# A minibinder against a bacterial cyclophilin-like domain

Let's begin with a tyrosine. It sat on a strand of our target, a bacterial cyclophilin-like domain-containing protein, where the starting 63-residue minibinder met both its ring and its backbone. Every structure here, and every gain, loss or tie, was computed rather than measured.

The target: MSAACPAAAAEKLTITVTVAGKSFTIVLDDSVTTRALTARLPLELRMSDLNGNEKYAALGAPLPTRSERPGQIRAGDFMLFGDDCLVLFYETFPSAYSYTHLGRADDPEGLSQALGDGDVTVLFERKR

The starting binder: QRIEEFHSDEMIVEIMENNGTIVYRAETKDGKHYLSEVKGVSSIEEARAALEEKFGVDLRPAQ

Structure prediction before any mutation:
Amino acid sequence: MSAACPAAAAEKLTITVTVAGKSFTIVLDDSVTTRALTARLPLELRMSDLNGNEKYAALGAPLPTRSERPGQIRAGDFMLFGDDCLVLFYETFPSAYSYTHLGRADDPEGLSQALGDGDVTVLFERKR
Amino acid sequence: QRIEEFHSDEMIVEIMENNGTIVYRAETKDGKHYLSEVKGVSSIEEARAALEEKFGVDLRPAQ
């Protein structure tokens, strides 16, 4: 599904995240990191809750990194901690940690509600 | 859920206790990242002491 033409040069890179039977879209940055991630999809991950503001899971194999300190995390941010830990943030808060930015959910409130409390299974898929 | 923040000259650390599981997140000054369960401990204080030994640092409470 990658037959490029001049008219399609501005297409957004997106993935589908399915949680509790509901689907959400994450708009990805266009980077070596996000291309490496999408090459591994689909992924079904059991994600753990941390601090009541994020879900995380290790991939088990590293991705390229370009870590930066955002200063503030925003609900809907999708990031990589270290080189293999995917993080979905569902709250807005200040952070002293650095991440590789991957993208953002286009419906952060809906995603936050679907993620719920505790551990949760999340399916990541390429959007077709 | 309990979370406590610590620091040294070399790194920042958060330690979280949730229903008997203790997890830490850390980042060193030179950009190394850690996020994992601390096994073999039963409290944030025990985890802090274990992490001090693991990293060779003095972890003090953050403000």

That tyrosine was the target's Tyr97, and the binder approached it and its neighbours with four strands. Each variant carried one mutation in the binder and was compared with the parent, meaning the best design up to then.

## 1. p.Glu27Tyr

We start on the binder's third strand. Glu27 formed a salt bridge with the target's Arg69, packed against Tyr97 and Ser98, and hydrogen-bonded to Ser98's side chain and backbone.

With tyrosine swapped in, the binder ended up far weaker in the prediction, and could not be placed reliably. A bulky, neutral ring probably could not replace the carboxylate.

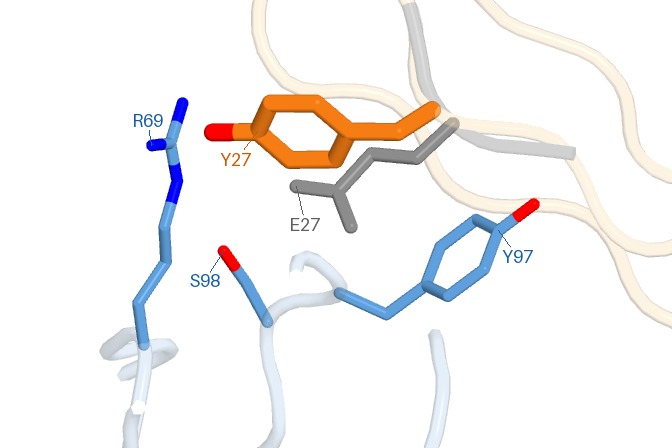
The p.Glu27Tyr site, with the old side chain gray, the new one orange, and target Arg69, Tyr97 and Ser98 blue. These views use one predicted model apiece and draw its polar contacts as dashes; the discussion ignores those that don't recur across predictions.

## 2. p.Met16Leu

On the second strand, the binder's Met16 lay against the target's Leu50 and Asn51. The change to leucine did not appreciably alter predicted affinity, so the parent stayed. Leucine touched the same residues, apparently one hydrophobic side chain standing in for another.

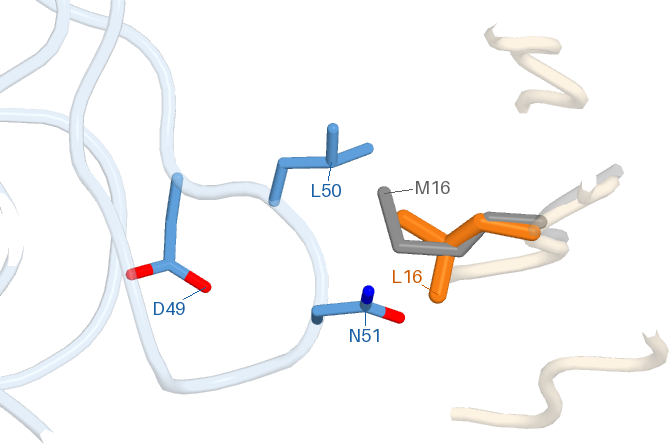
p.Met16Leu beside target Asp49, Leu50 and Asn51.

## 3. p.Arg25Trp

Now look at the binder's Arg25, on the third strand. It paired with the target's Glu54, packed against Phe81 and Tyr97, and hydrogen-bonded to Tyr99, with a backbone hydrogen bond to Tyr97 as well.

Against the parent, tryptophan was predicted to leave a much poorer binder, with no dependable docking arrangement. Presumably the rigid indole fitted badly, and it had no charge to offer the target's Glu54.

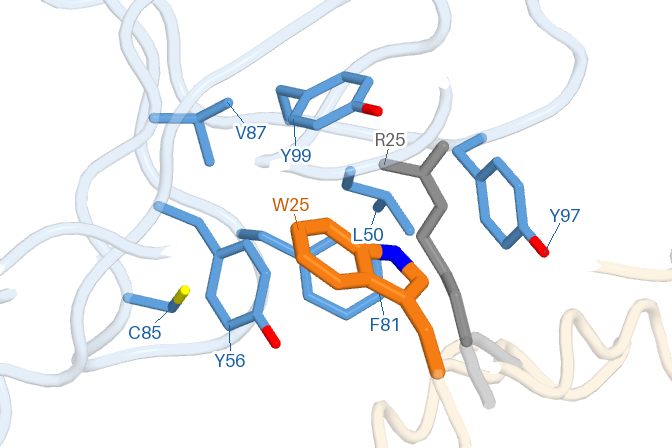
p.Arg25Trp among target residues including Phe81, Tyr97 and Tyr99.

## 4. p.Leu35Val

The binder's fourth strand set Leu35 against the target's Tyr56 and Phe81. Valine likely made the binder far looser than the parent, and its position on the target became uncertain. Valine is hydrophobic too, but shorter, and may have fallen short of those rings.

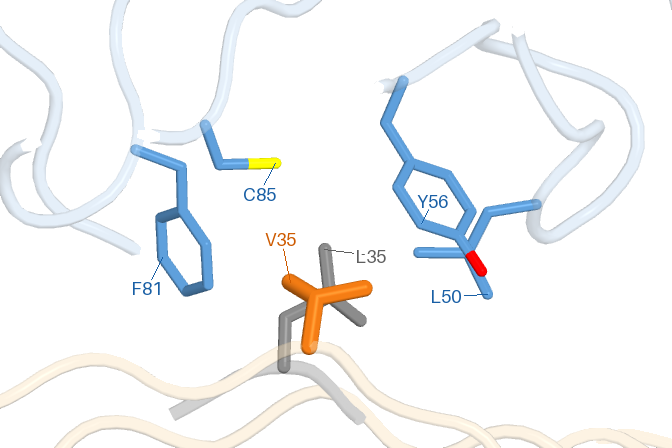
p.Leu35Val near target Tyr56 and Phe81.

## 5. p.His33Ile

On the same strand, the binder's His33 rested on the target's Phe81 and Gly82 and hydrogen-bonded to Ser98's side chain and backbone. With isoleucine, computed binding came out much weaker than for the parent.

No trustworthy complex emerged. Histidine combines a flat packing surface with polar nitrogens, and isoleucine's lack of either could explain the loss.

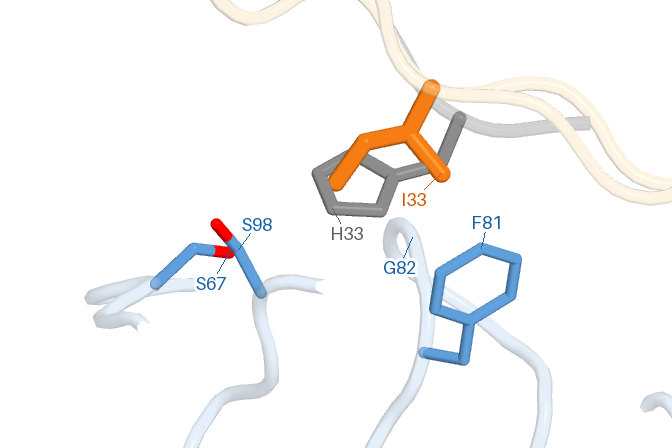
p.His33Ile near target Phe81, Gly82 and Ser98.

## 6. p.Leu35Lys

Back to the binder's Leu35, still against the target's Tyr56 and Phe81. With lysine swapped in, the binder ended up far weaker by prediction, and its placement was unresolved. Lysine has reach, but its charge is costly to bury. Alongside valine, this suggested a need for both adequate size and nonpolar character.

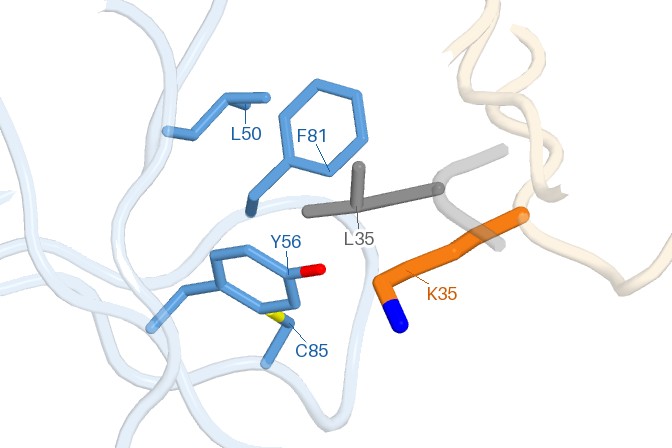
p.Leu35Lys near target Tyr56 and Phe81.

## 7. p.Ile12Asn

The binder's Ile12, on the second strand, covered the target's Ala96 and Tyr97. The change to asparagine sharply decreased predicted affinity and left no credible docked structure. A polar amide was probably a poor cover for a methyl group and an aromatic ring.

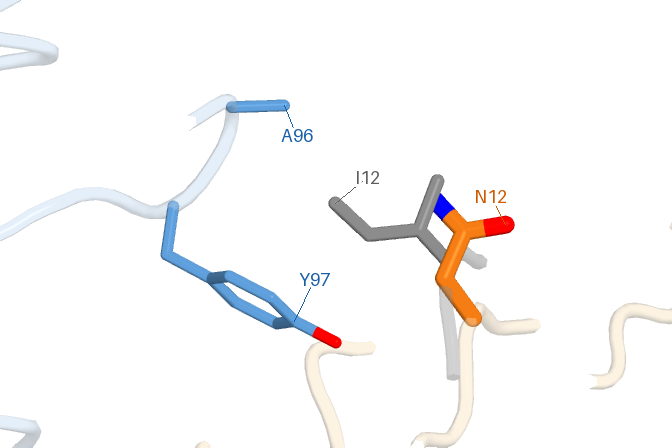
p.Ile12Asn beside target Ala96 and Tyr97.

## 8. p.Asn18Gln

Farther along that strand, the binder's Asn18 had no lasting contact with the target. Against the parent, glutamine was predicted to give a better binder, and this variant became the new parent.

Gln18 hydrogen-bonded to the backbone of the target's Asp49 and Asn51 and packed against Leu50. The amide was the same, so one extra methylene apparently brought it within reach.

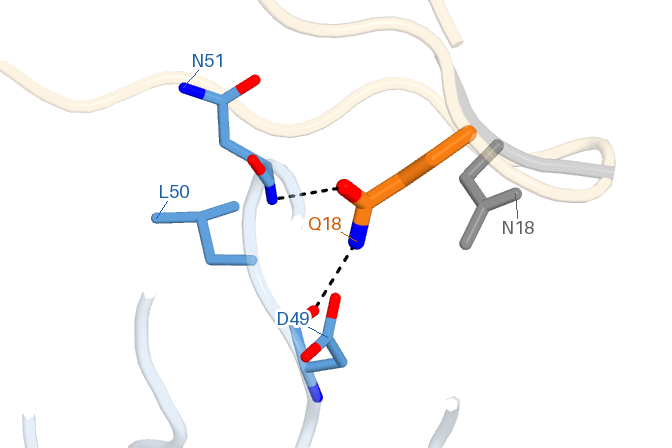
p.Asn18Gln beside target Asp49, Leu50 and Asn51.

## 9. p.Arg2Glu

Next came a charge reversal at the binder's Arg2, on the first strand, which made no sustained contact with the target. Glutamate likely made the binder neither tighter nor looser, and was not kept. It also stayed clear of the target, which probably explains the indifference.

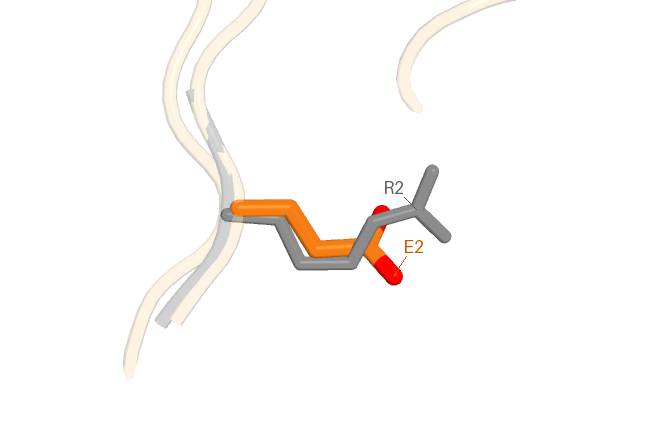
p.Arg2Glu, with no target residue close enough to draw.

## 10. p.Glu27Lys

Here was a charge reversal at the binder's Glu27, partner to the target's Arg69 and Ser98. With lysine, modelled binding came out far weaker than for the parent, and no convincing fit was found. Lysine would face arginine with a like charge, and its ammonium group cannot accept hydrogen bonds.

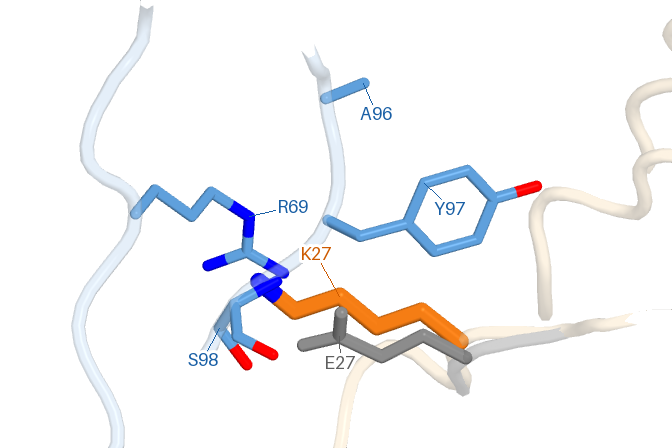
p.Glu27Lys laid onto the earlier design's pose, near target Arg69, Tyr97 and Ser98.

## 11. p.Glu27Asp

What about keeping the charge but shortening the binder's Glu27, that link to the target's Arg69 and Ser98? With aspartate swapped in, the binder ended up much weaker in the calculation, without a reliable orientation. Charge alone seemed insufficient: the carboxylate probably needed glutamate's length to meet its partners.

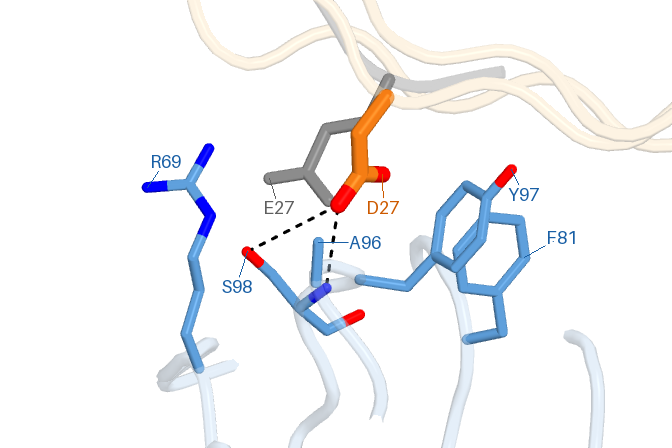
p.Glu27Asp near target Arg69, Tyr97 and Ser98.

## 12. p.Arg25Tyr

Recall that the binder's Arg25 lay against the target's Phe81 and Tyr97 while reaching Glu54 and Tyr99. The change to tyrosine greatly decreased predicted affinity, and the docking became uncertain. As with tryptophan, a stiff ring seemed unable to follow arginine's flexible path, and a hydroxyl could not supply the salt bridge.

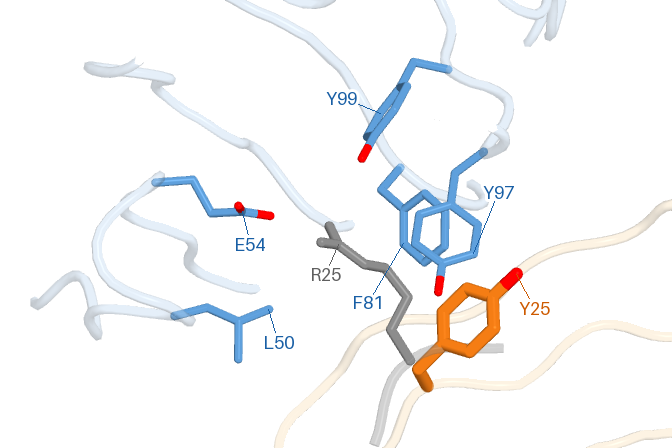
p.Arg25Tyr among target Glu54, Phe81, Tyr97 and Tyr99.

## 13. p.Gln18Ile

The binder's Gln18 touched the target's Leu50 and hydrogen-bonded to the backbone on either side. Against the parent, isoleucine was predicted to leave a far poorer binder.

Ile18 only grazed the target's Asp49 and Leu50. Elsewhere, binder Glu14 gained a hydrogen bond to target Asn51, while binder His33 lost one to the side chain of target Ser98. Taken with asparagine, this suggested that position 18 needed both reach and a polar tip.

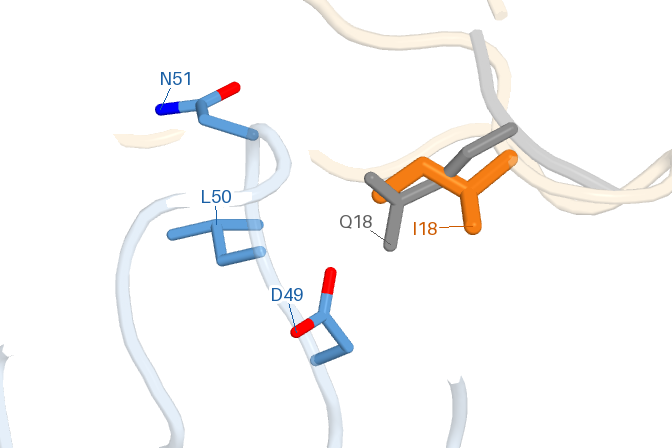
p.Gln18Ile beside target Asp49, Leu50 and Asn51.

## 14. p.Val13Leu

The binder's Val13, on the second strand, just brushed the target's Tyr97. Leucine likely left binding about as tight as the parent's, and valine stayed. The contact remained marginal, so the added carbon apparently found nothing useful to do.

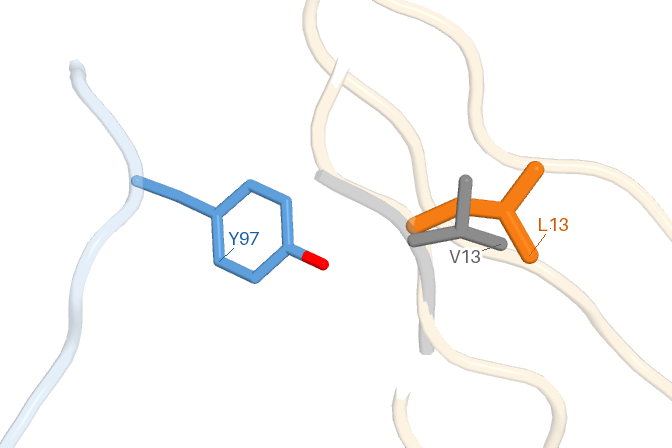
p.Val13Leu near target Tyr97.

## 15. p.Glu27His

Histidine was then tried in place of the binder's Glu27, facing the target's Arg69, Tyr97 and Ser98. Computed binding came out far weaker than for the parent, with no well-defined complex. Histidine can hydrogen-bond but lacks the negative charge. All the substitutions here pointed toward needing charge and length together.

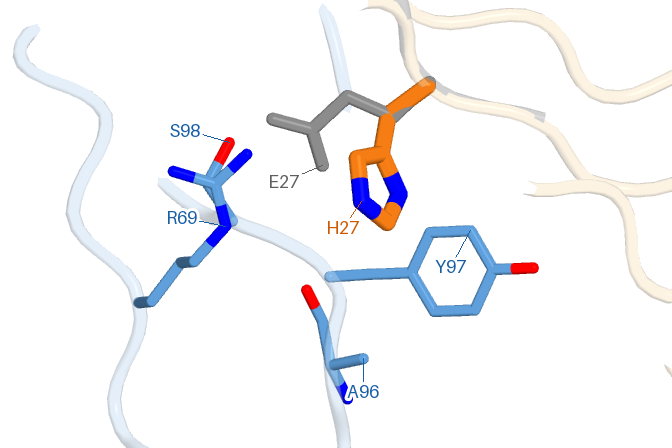
p.Glu27His laid onto the earlier design's pose, near target Arg69, Tyr97 and Ser98.

## 16. p.Met16Val

In the parent carrying Gln18, the binder's Met16 packed against only the target's Leu50. With valine swapped in, the binder ended up stronger in the prediction, and this variant became the parent.

Val16 touched the target's Asn51 as well as Leu50. Valine is compact and favors strands, which may have helped. Leucine had touched the same pair without benefit, though in an earlier parent, so contacts alone did not explain the gain.

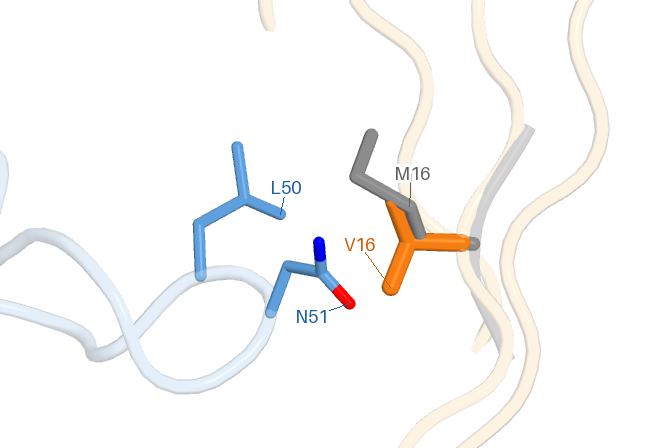
p.Met16Val beside target Leu50 and Asn51.

## 17. p.Arg25Leu

Consider again the binder's Arg25, packed against the target's Phe81 and Tyr97 and bonded to Glu54 and Tyr99. The change to leucine decreased predicted affinity, though less drastically than the aromatic substitutions had, and arginine stayed.

Leu25 still packed against the target's Phe81 and Tyr97, but the salt bridge and hydrogen bonds were gone. An aliphatic side chain could apparently mimic arginine's stem, but not its charged tip.

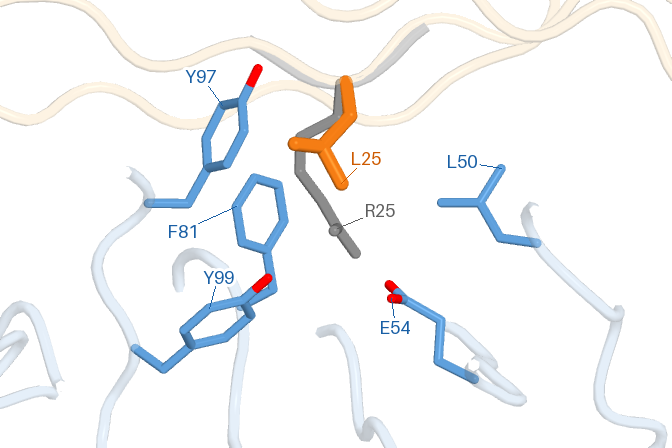
p.Arg25Leu among target Glu54, Phe81, Tyr97 and Tyr99.

## What this target wants

The best design carried p.Met16Val/p.Asn18Gln. It was predicted to bind far better than the starting binder, with a confidently modelled interface.

Its sequence: QRIEEFHSDEMIVEIVEQNGTIVYRAETKDGKHYLSEVKGVSSIEEARAALEEKFGVDLRPAQ

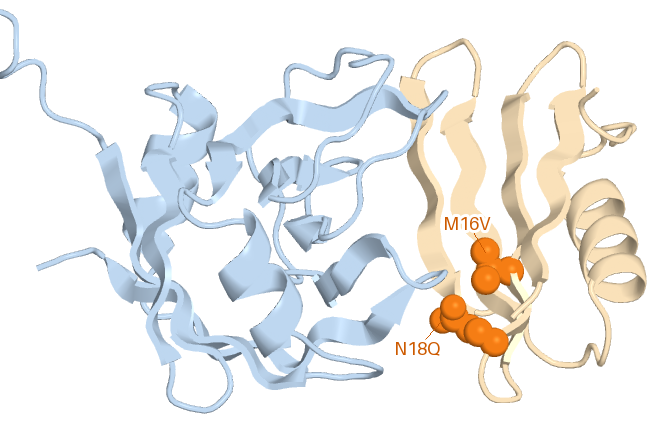
The final complex, with the target pale blue, the binder pale orange, and the side chains changed from the start as orange spheres.

So what should you take home? The predictions favored a polar core of binder residues: Arg25 reaching the target's Glu54 and Tyr99, Glu27 spanning Arg69 and Ser98, and His33 bonding to Ser98 beside Phe81. Around it, they favored hydrophobic cover, with binder Leu35 on target Tyr56 and Phe81, and binder Ile12 on target Ala96 and Tyr97.

Near the target's Leu50, they favored a compact valine at binder position 16 and a glutamine at 18, long enough to reach the target's backbone. The binder's Ile3, Glu14 and Val23 also made contact but went untested, while positions 2 and 13 tolerated the changes tried.

The predictions argued against aromatic rings or a lost charge at binder position 25, a shorter or non-acidic residue at 27, purely hydrophobic replacements at 18 and 33, polar or charged ones at 12 and 35, and a smaller side chain at 35.